# Nanobody substitutions against an AraC/XylS-type helix-turn-helix domain

A surface that mixes aromatic rings, glutamine amides and charges of both signs asks a binder to cover nonpolar patches without stranding the polar groups between them. That is the problem posed by this largely helical site on an HTH AraC/XylS-type domain-containing protein from Sphingobacteriaceae. All structures and binding effects described here are computed, not measured.

Target sequence: MEDISTYVGMTRGNLYKKLKALTAKSPVEFIRYIRLQRASQLLQQKKMYINEVAYMVGFQDVNYFRKCFKEEFGFNPTEFAKQFNN

Starting nanobody (VHH): QVQLQESGGGLVQAGGSLRLSCTVSGRLRIFSTLGWFRQAAGKGREFVAAMEWIDGNTYHTDSVKGRFTISKDSAKNTMYLQMNSLKPEDTAVYYCAHTNSIFGVENEKLYPNWGQGTQVTVSS

This is the structural model for those sequences.
Amino acid sequence: MEDISTYVGMTRGNLYKKLKALTAKSPVEFIRYIRLQRASQLLQQKKMYINEVAYMVGFQDVNYFRKCFKEEFGFNPTEFAKQFNN
Amino acid sequence: QVQLQESGGGLVQAGGSLRLSCTVSGRLRIFSTLGWFRQAAGKGREFVAAMEWIDGNTYHTDSVKGRFTISKDSAKNTMYLQMNSLKPEDTAVYYCAHTNSIFGVENEKLYPNWGQGTQVTVSS
Repeated sequence: MEDISTYVGMTRGNLYKKLKALTAKSPVEFIRYIRLQRASQLLQQKKMYINEVAYMVGFQDVNYFRKCFKEEFGFNPTEFAKQFNN
Repeated sequence: QVQLQESGGGLVQAGGSLRLSCTVSGRLRIFSTLGWFRQAAGKGREFVAAMEWIDGNTYHTDSVKGRFTISKDSAKNTMYLQMNSLKPEDTAVYYCAHTNSIFGVENEKLYPNWGQGTQVTVSS
């Protein structure tokens, strides 16, 4: 829990609230959402290759990462990064 | 995908109050954030306030801090912006927007989903 909160820059209390709000999410799904939030942070802040971001946040398949990112944020990762001049 | 409908705009004298509503159709998710942005005539769209849907964390731009309060009614899938002590410079079209991110919420580019906007006019 503490490692996850530091990883995404959330307070421990806010992270706990998010966990409590999960009524139908499996632990695997929750971790995927956390990884996607971290990917969003990285793409907003840094110029990085999409495959590097995917692996950095814990995805093993870049194509699966692109799909999950698009489903979550409404933009594919390349489009998203361009909006932040990355 | 969510759809957003703003209401509650209108004409009000300086010092007055208005409450805007943003009703969400569709499913809000664990990391959903709803934001309020505004655009005055001839200007770019600027951030006003946002709320993380599940845990209620709120964000306000400095110029509205203490005057505007963001809140929600979860049963109605509705976010509110209570605007008090209104000034002529608050005159703008106010937009509700949605993203599934909790990072960068002040940046309009984060939001893929927008409402049509509601006009707020504050007369002197």

Numbering is sequential along each chain, not by an antibody scheme. All substitutions are in the binder, and each design is compared with the baseline, the best design up to that point. Initially, CDR1 lies against target K18 and Y33, CDR2 reaches the target's N14–A21 stretch, and CDR3 extends from target Q37 to the C-terminal phenylalanines.

## F31Y, I102V and F103M

Together, F31Y, I102V and F103M are predicted to diminish binding sharply. In the baseline, F31 of CDR1 packs against target K18, Y33, I34 and Q37, while I102 and F103 of CDR3 form backbone hydrogen bonds to target Q37 and Q44, respectively. The variant has no reliable pose, so the loss cannot be traced to one position.

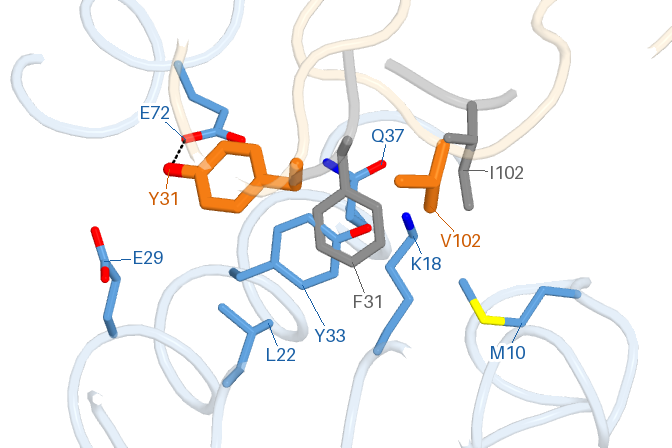
F31Y and I102V with target K18, Y33 and Q37; old side chains are gray, new ones orange and target residues blue. Throughout, dashed lines are the polar contacts of just the one model drawn; the text follows the consensus of the predictions, so the two can differ.

## F31Y, D55R and F103M

Combining F31Y, D55R and F103M also greatly diminishes predicted binding. D55 in CDR2 originally forms a salt bridge with target K18, which arginine cannot preserve. Charge reversal may contribute, but the variant's placement is too uncertain to tell.

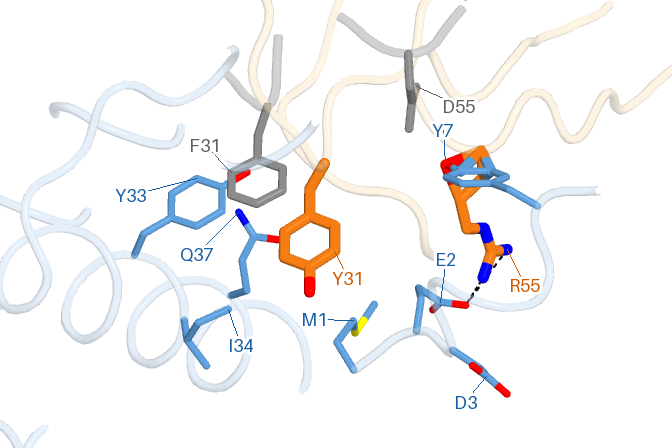
F31Y and D55R with target Y7, Y33, I34 and Q37.

## F31Y, L110M and Y111H

With F31Y, L110M and Y111H, predicted binding falls steeply. In baseline CDR3, L110 rests on target F80 and Y111 only grazes target F75. No dependable pose shows what flexible methionine or the more polar histidine does there.

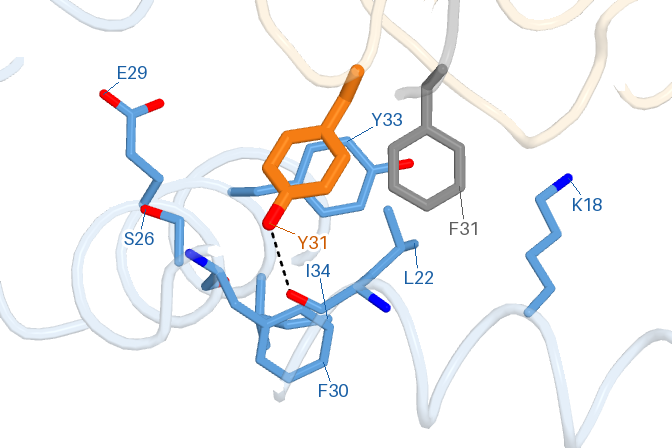
F31Y with target K18, L22, F30 and Y33.

## I30L, F31G and F103I

The I30L, F31G and F103I design is predicted to diminish binding. I30 in CDR1 originally contacts target K18, L22, F30 and Y33, and F103 covers target V8, Q37 and Q41. Removing two rings plausibly costs packing, although the new pose is unresolved.

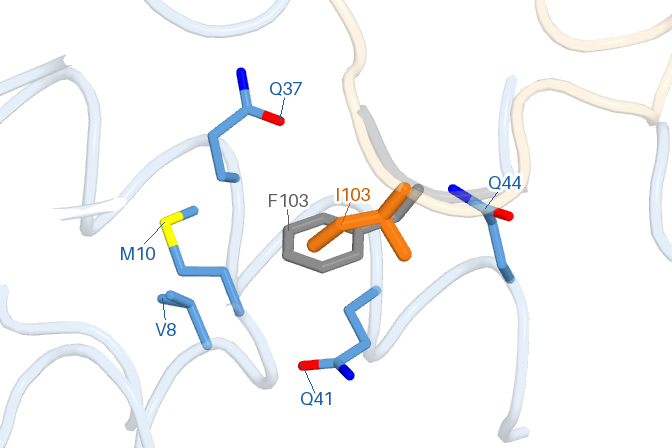
F103I with target V8, Q37, Q41 and Q44.

## F31N, I54W and L110F

A large drop in binding is predicted for F31N, I54W and L110F. A small amide replaces the CDR1 ring, while bulkier rings replace I54 of CDR2, against target A21, and L110, against target F80. Without a trustworthy pose, lost packing and crowding cannot be distinguished.

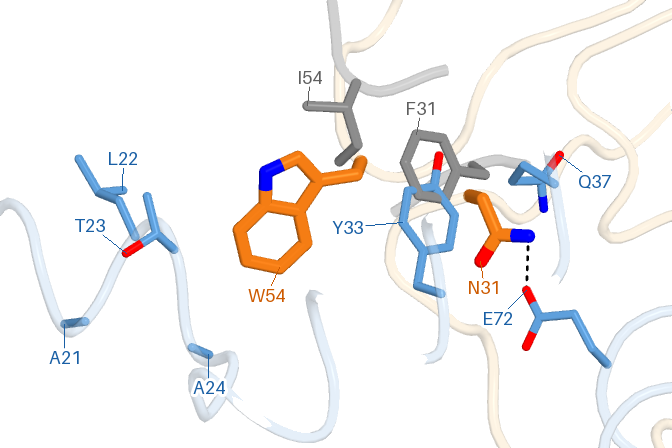
F31N and I54W with target A21, L22, Y33 and Q37.

## F31D, F103S and Y111N

F31D, F103S and Y111N are jointly predicted to diminish binding severely. Each exchanges an aromatic ring for a small polar or charged group, and no convincing pose results. Lost nonpolar cover around target Y33, Q37 and Q41 is a possible cause.

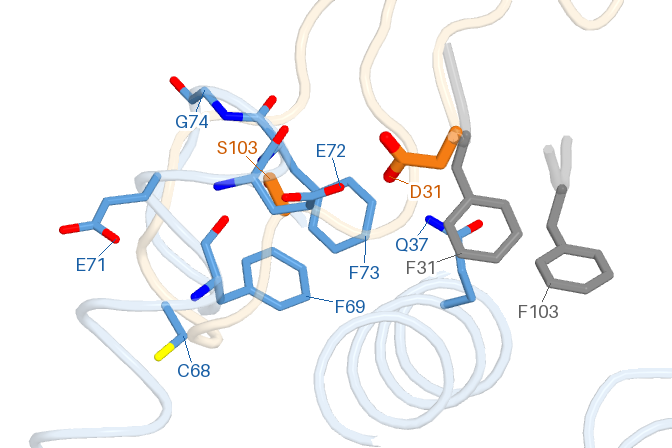
F31D and F103S, overlaid on the baseline pose, with target Q37, E72 and F73.

## N107S

N107S leaves predicted binding essentially unchanged. The CDR3 asparagine packs against target F84, whereas the shorter serine scarcely reaches it, suggesting that this contact contributes little. The substitution is not kept.

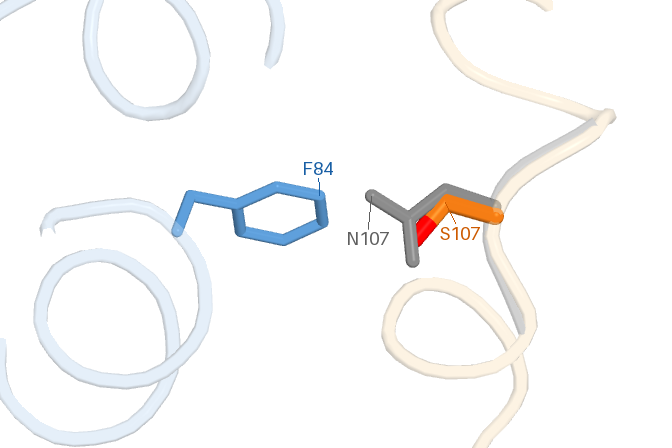
N107S with target F84.

## F103M, L110T and Y111L

Substituting F103M, L110T and Y111L strongly diminishes predicted binding. CDR3 loses its ring against target Q37 and Q41, and its contact with target F80 passes to a smaller, more polar residue. The pose is again uncertain, and the starting design remains the baseline.

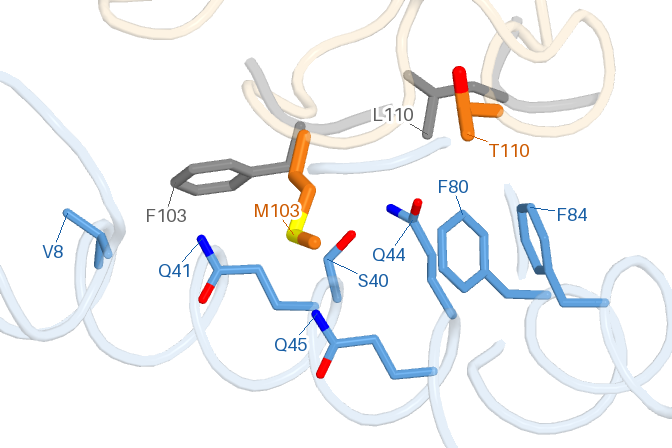
F103M and L110T with target Q41, Q44, F80 and F84.

## L110I

L110I is predicted to boost binding. Leucine packs against target F80, but isoleucine reaches both F80 and F84, suggesting that branching nearer the backbone fits this aromatic pair better. Binder K109 also gains a backbone hydrogen bond to target Q83, while binder N57 loses its bond to target N14. This design becomes the baseline.

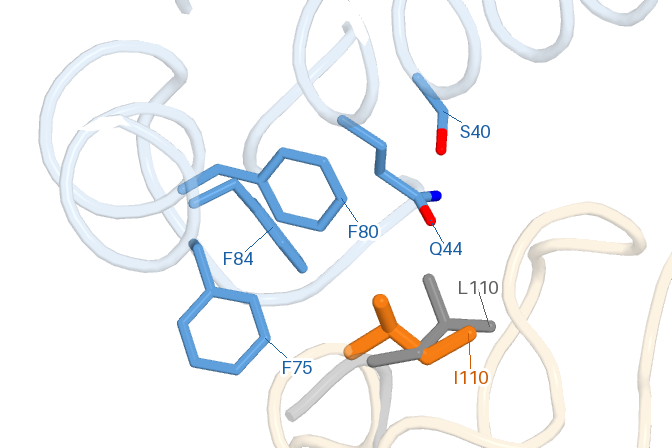
L110I with target F75, F80 and F84.

## I102L

For I102L, the prediction is little change in binding. The backbone hydrogen bond to target Q37 persists, and side-chain packing moves from target M10 to Q37. Either isomer appears acceptable, and I102 stays.

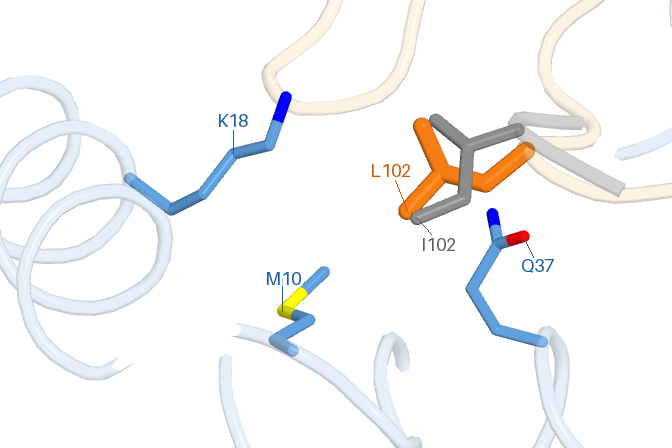
I102L with target M10, K18 and Q37.

## F31Y and N100M

Pairing F31Y with N100M diminishes predicted binding. Y31 hydrogen-bonds to the backbone of target K18 and reaches L22, but gives up target M10, I34 and Q37; binder I30 loses target L22 and Y33. In CDR3, M100 keeps the backbone bond to target Q37 and adds packing on F73, yet cannot donate asparagine's hydrogen bond to the target E72 backbone. Either substitution could be responsible.

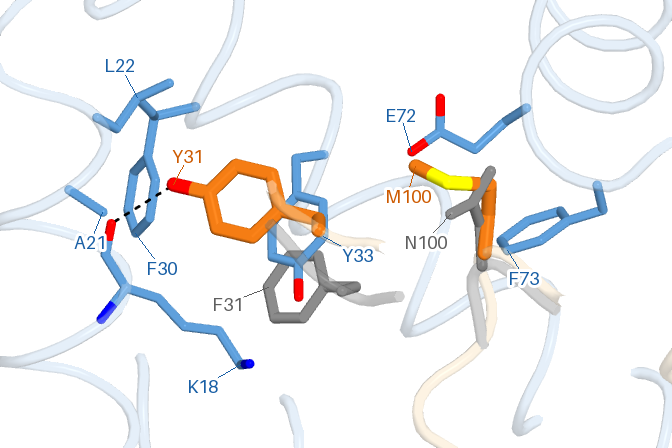
F31Y and N100M with target K18, Y33, E72 and F73.

## S101H

S101H is predicted to diminish binding. In CDR3, histidine retains serine's hydrogen bond to target S40 and contact with F73, and adds packing against target S40 and F80. These contacts do not explain the decline, though a rigid, polar ring may be costly to bury here.

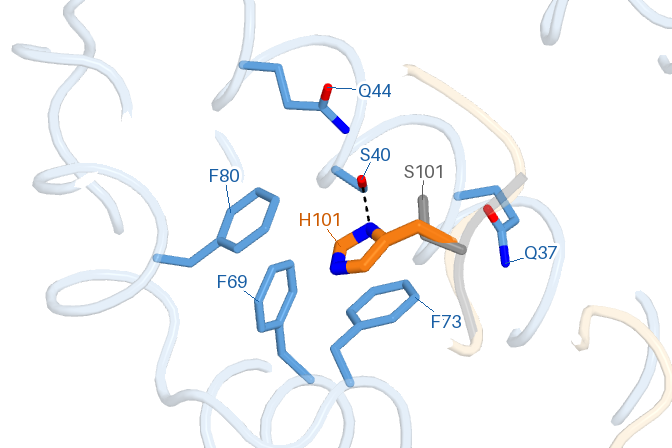
S101H with target S40, F73 and F80.

## F31Y, I54F and N107D

The combination of F31Y, I54F and N107D has no appreciable effect on predicted binding. Y31 retains only target Y33 and Q37, F54 loses target A21 without finding a stable partner, and D107 remains at the fringe of target F84. Tyrosine at 31 is thus tolerable in this context, so it need not explain the earlier losses. The L110I design remains the baseline.

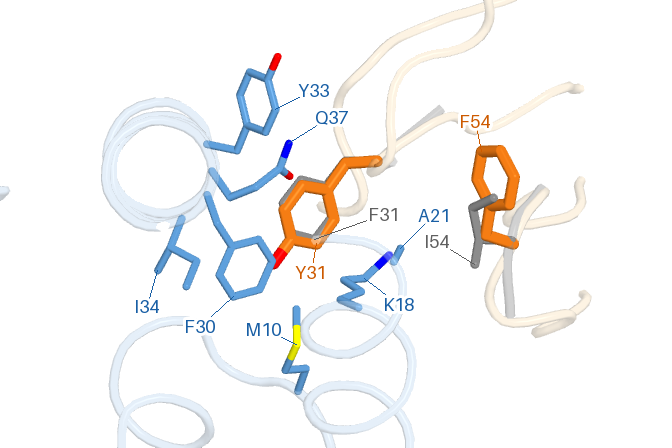
F31Y and I54F with target A21, Y33 and Q37.

## F31M, E52Q and F103Y

Predicted binding is boosted by F31M, E52Q and F103Y, and all three are carried forward. The pose shifts: M31 keeps target Y33 and Q37 while exchanging M10, K18 and I34 for L15 and L19. In CDR2, Q52 trades a salt bridge with target K18 for a hydrogen bond to R12, and binder I54 gains target L15 and L22. Y103 loses target V8 but preserves the Q37 and Q41 packing and the backbone bond to Q44. New contact with the target's leucines may help, although no substitution is isolated.

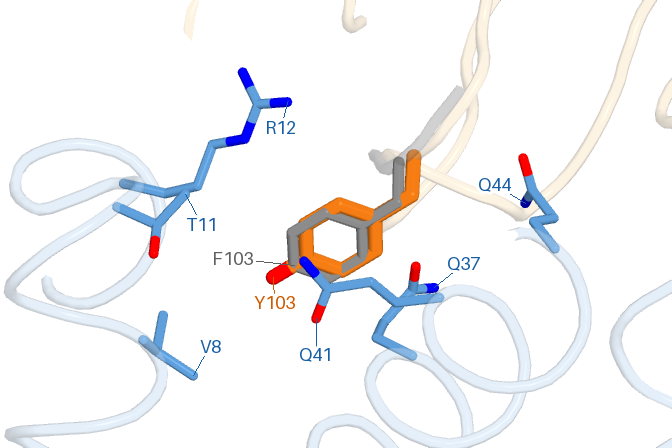
F103Y with target V8, Q37, Q41 and Q44.

## D55Y, G104R and K109R

D55Y, G104R and K109R bring a steep predicted decline in binding. In the baseline, D55 packs against target L15 and K18, G104 in CDR3 just brushes target Q44, and K109 packs and hydrogen-bonds with target Q83. Added bulk or positive charge may interfere, but no reliable pose is available to show how.

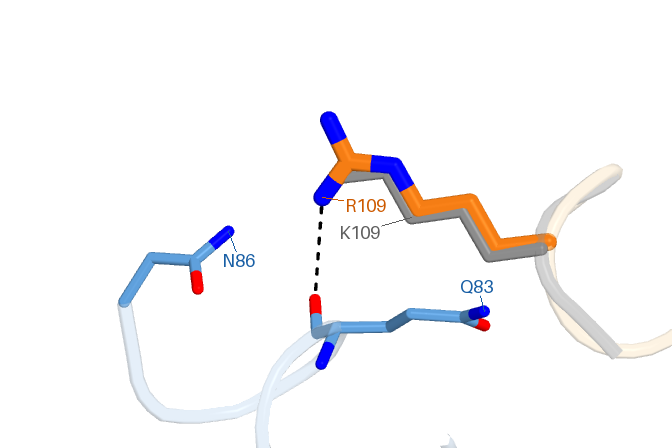
K109R with target Q83 and N86.

## S101I and Y111F

S101I with Y111F is predicted to boost binding, and both enter the baseline. I101 gives up the hydrogen bond to target S40 and packs against S40, F73 and F80, while F111, like tyrosine, hardly meets target F75. The pose shifts, with binder I30 losing target L19, and M31 and I54 losing target L15. Histidine at 101 reached the same residues as isoleucine, so aliphatic character may be what matters, though Y111F could also contribute.

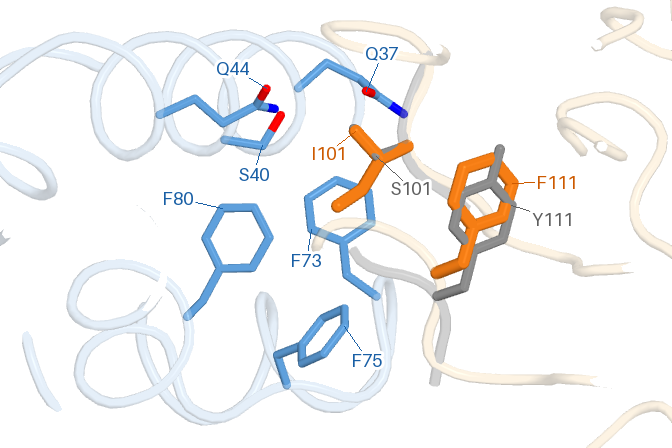
S101I and Y111F with target S40, F73, F75 and F80.

## M31L and I101Q

Introducing M31L and I101Q diminishes predicted binding. L31 exchanges target T23 for Q37 and adds a backbone hydrogen bond to target Y33. Q101 hydrogen-bonds to target S40 and Q44 while still contacting F73 and F80, and binder K109 loses a backbone bond to target Q83. The result is consistent with a cost for placing larger polar groups against these rings, but M31L may share responsibility. Neither is kept.

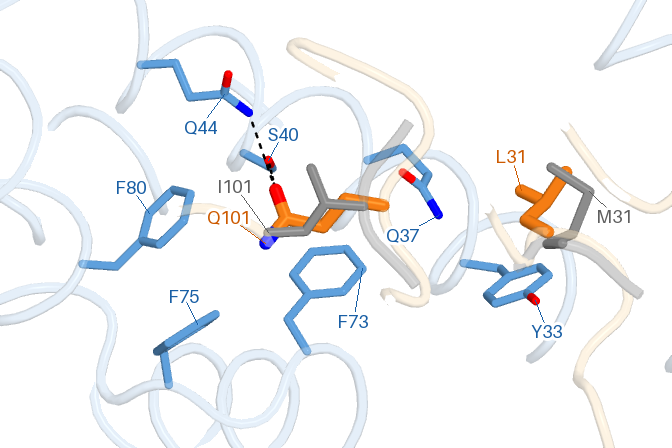
M31L and I101Q with target Y33, S40, Q44, F73 and F80.

## R29L, N100R and P112I

R29L, N100R and P112I are together predicted to boost binding, giving a new baseline in a shifted pose. L29 in CDR1 has no lasting target contact and forfeits the salt bridge with target E72. R100 now supplies that bridge and keeps the hydrogen bonds to target Q37 and the E72 backbone, despite lying near the like charge of target K25. In CDR3, I112 extends proline's contact with target F75 to G74, and I101 also reaches F75. Concentrating charge pairing and packing in one loop may explain the gain, but individual contributions are unknown.

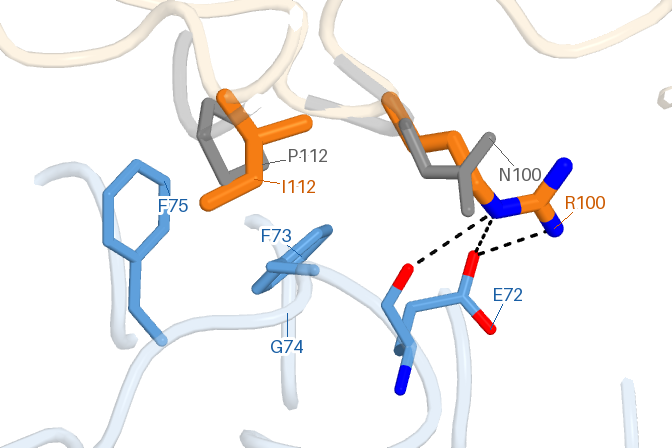
N100R and P112I with target E72, F73, G74 and F75.

## The resulting design and the target's preferences

The best design carries R29L, F31M, E52Q, N100R, S101I, F103Y, I110 in place of leucine, Y111F and P112I. Its interface is modelled with confidence, and it is predicted to bind far better than the starting nanobody.

Final sequence: QVQLQESGGGLVQAGGSLRLSCTVSGRLLIMSTLGWFRQAAGKGREFVAAMQWIDGNTYHTDSVKGRFTISKDSAKNTMYLQMNSLKPEDTAVYYCAHTRIIYGVENEKIFINWGQGTQVTVSS

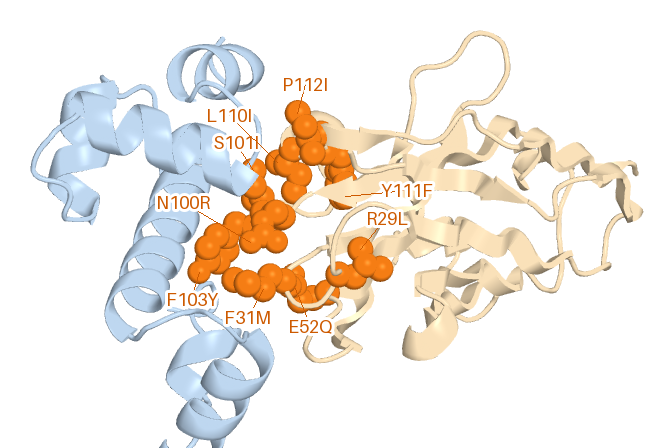
The final complex, with the target pale blue, the binder pale orange and side chains that differ from the start as orange spheres.

The predictions favor an interface carried mainly by CDR3. Isoleucines at binder positions 101, 110 and 112 cover target F73, F75, F80 and F84, although only the gain at 110 is shown by a single substitution. Position 100 appears to need a hydrogen-bond donor toward target E72, with arginine adding a salt bridge. Position 102 accepts isoleucine or leucine, and 103 suits an aromatic ring over target Q37 and Q41. Hydrogen bonds through the binder backbone, from 100 and 102 to target Q37, 103 to Q44 and 109 to Q83, are worth preserving. Outside CDR3, nonpolar M31 and I54 cover the target patch formed by K18, L22, K25 and Y33.

The predictions disfavor histidine at 101 and, less certainly, glutamine there, despite their hydrogen bonds. They also argue against small or small polar residues at 31 and loss of the ring at 103, though these appear only alongside other substitutions.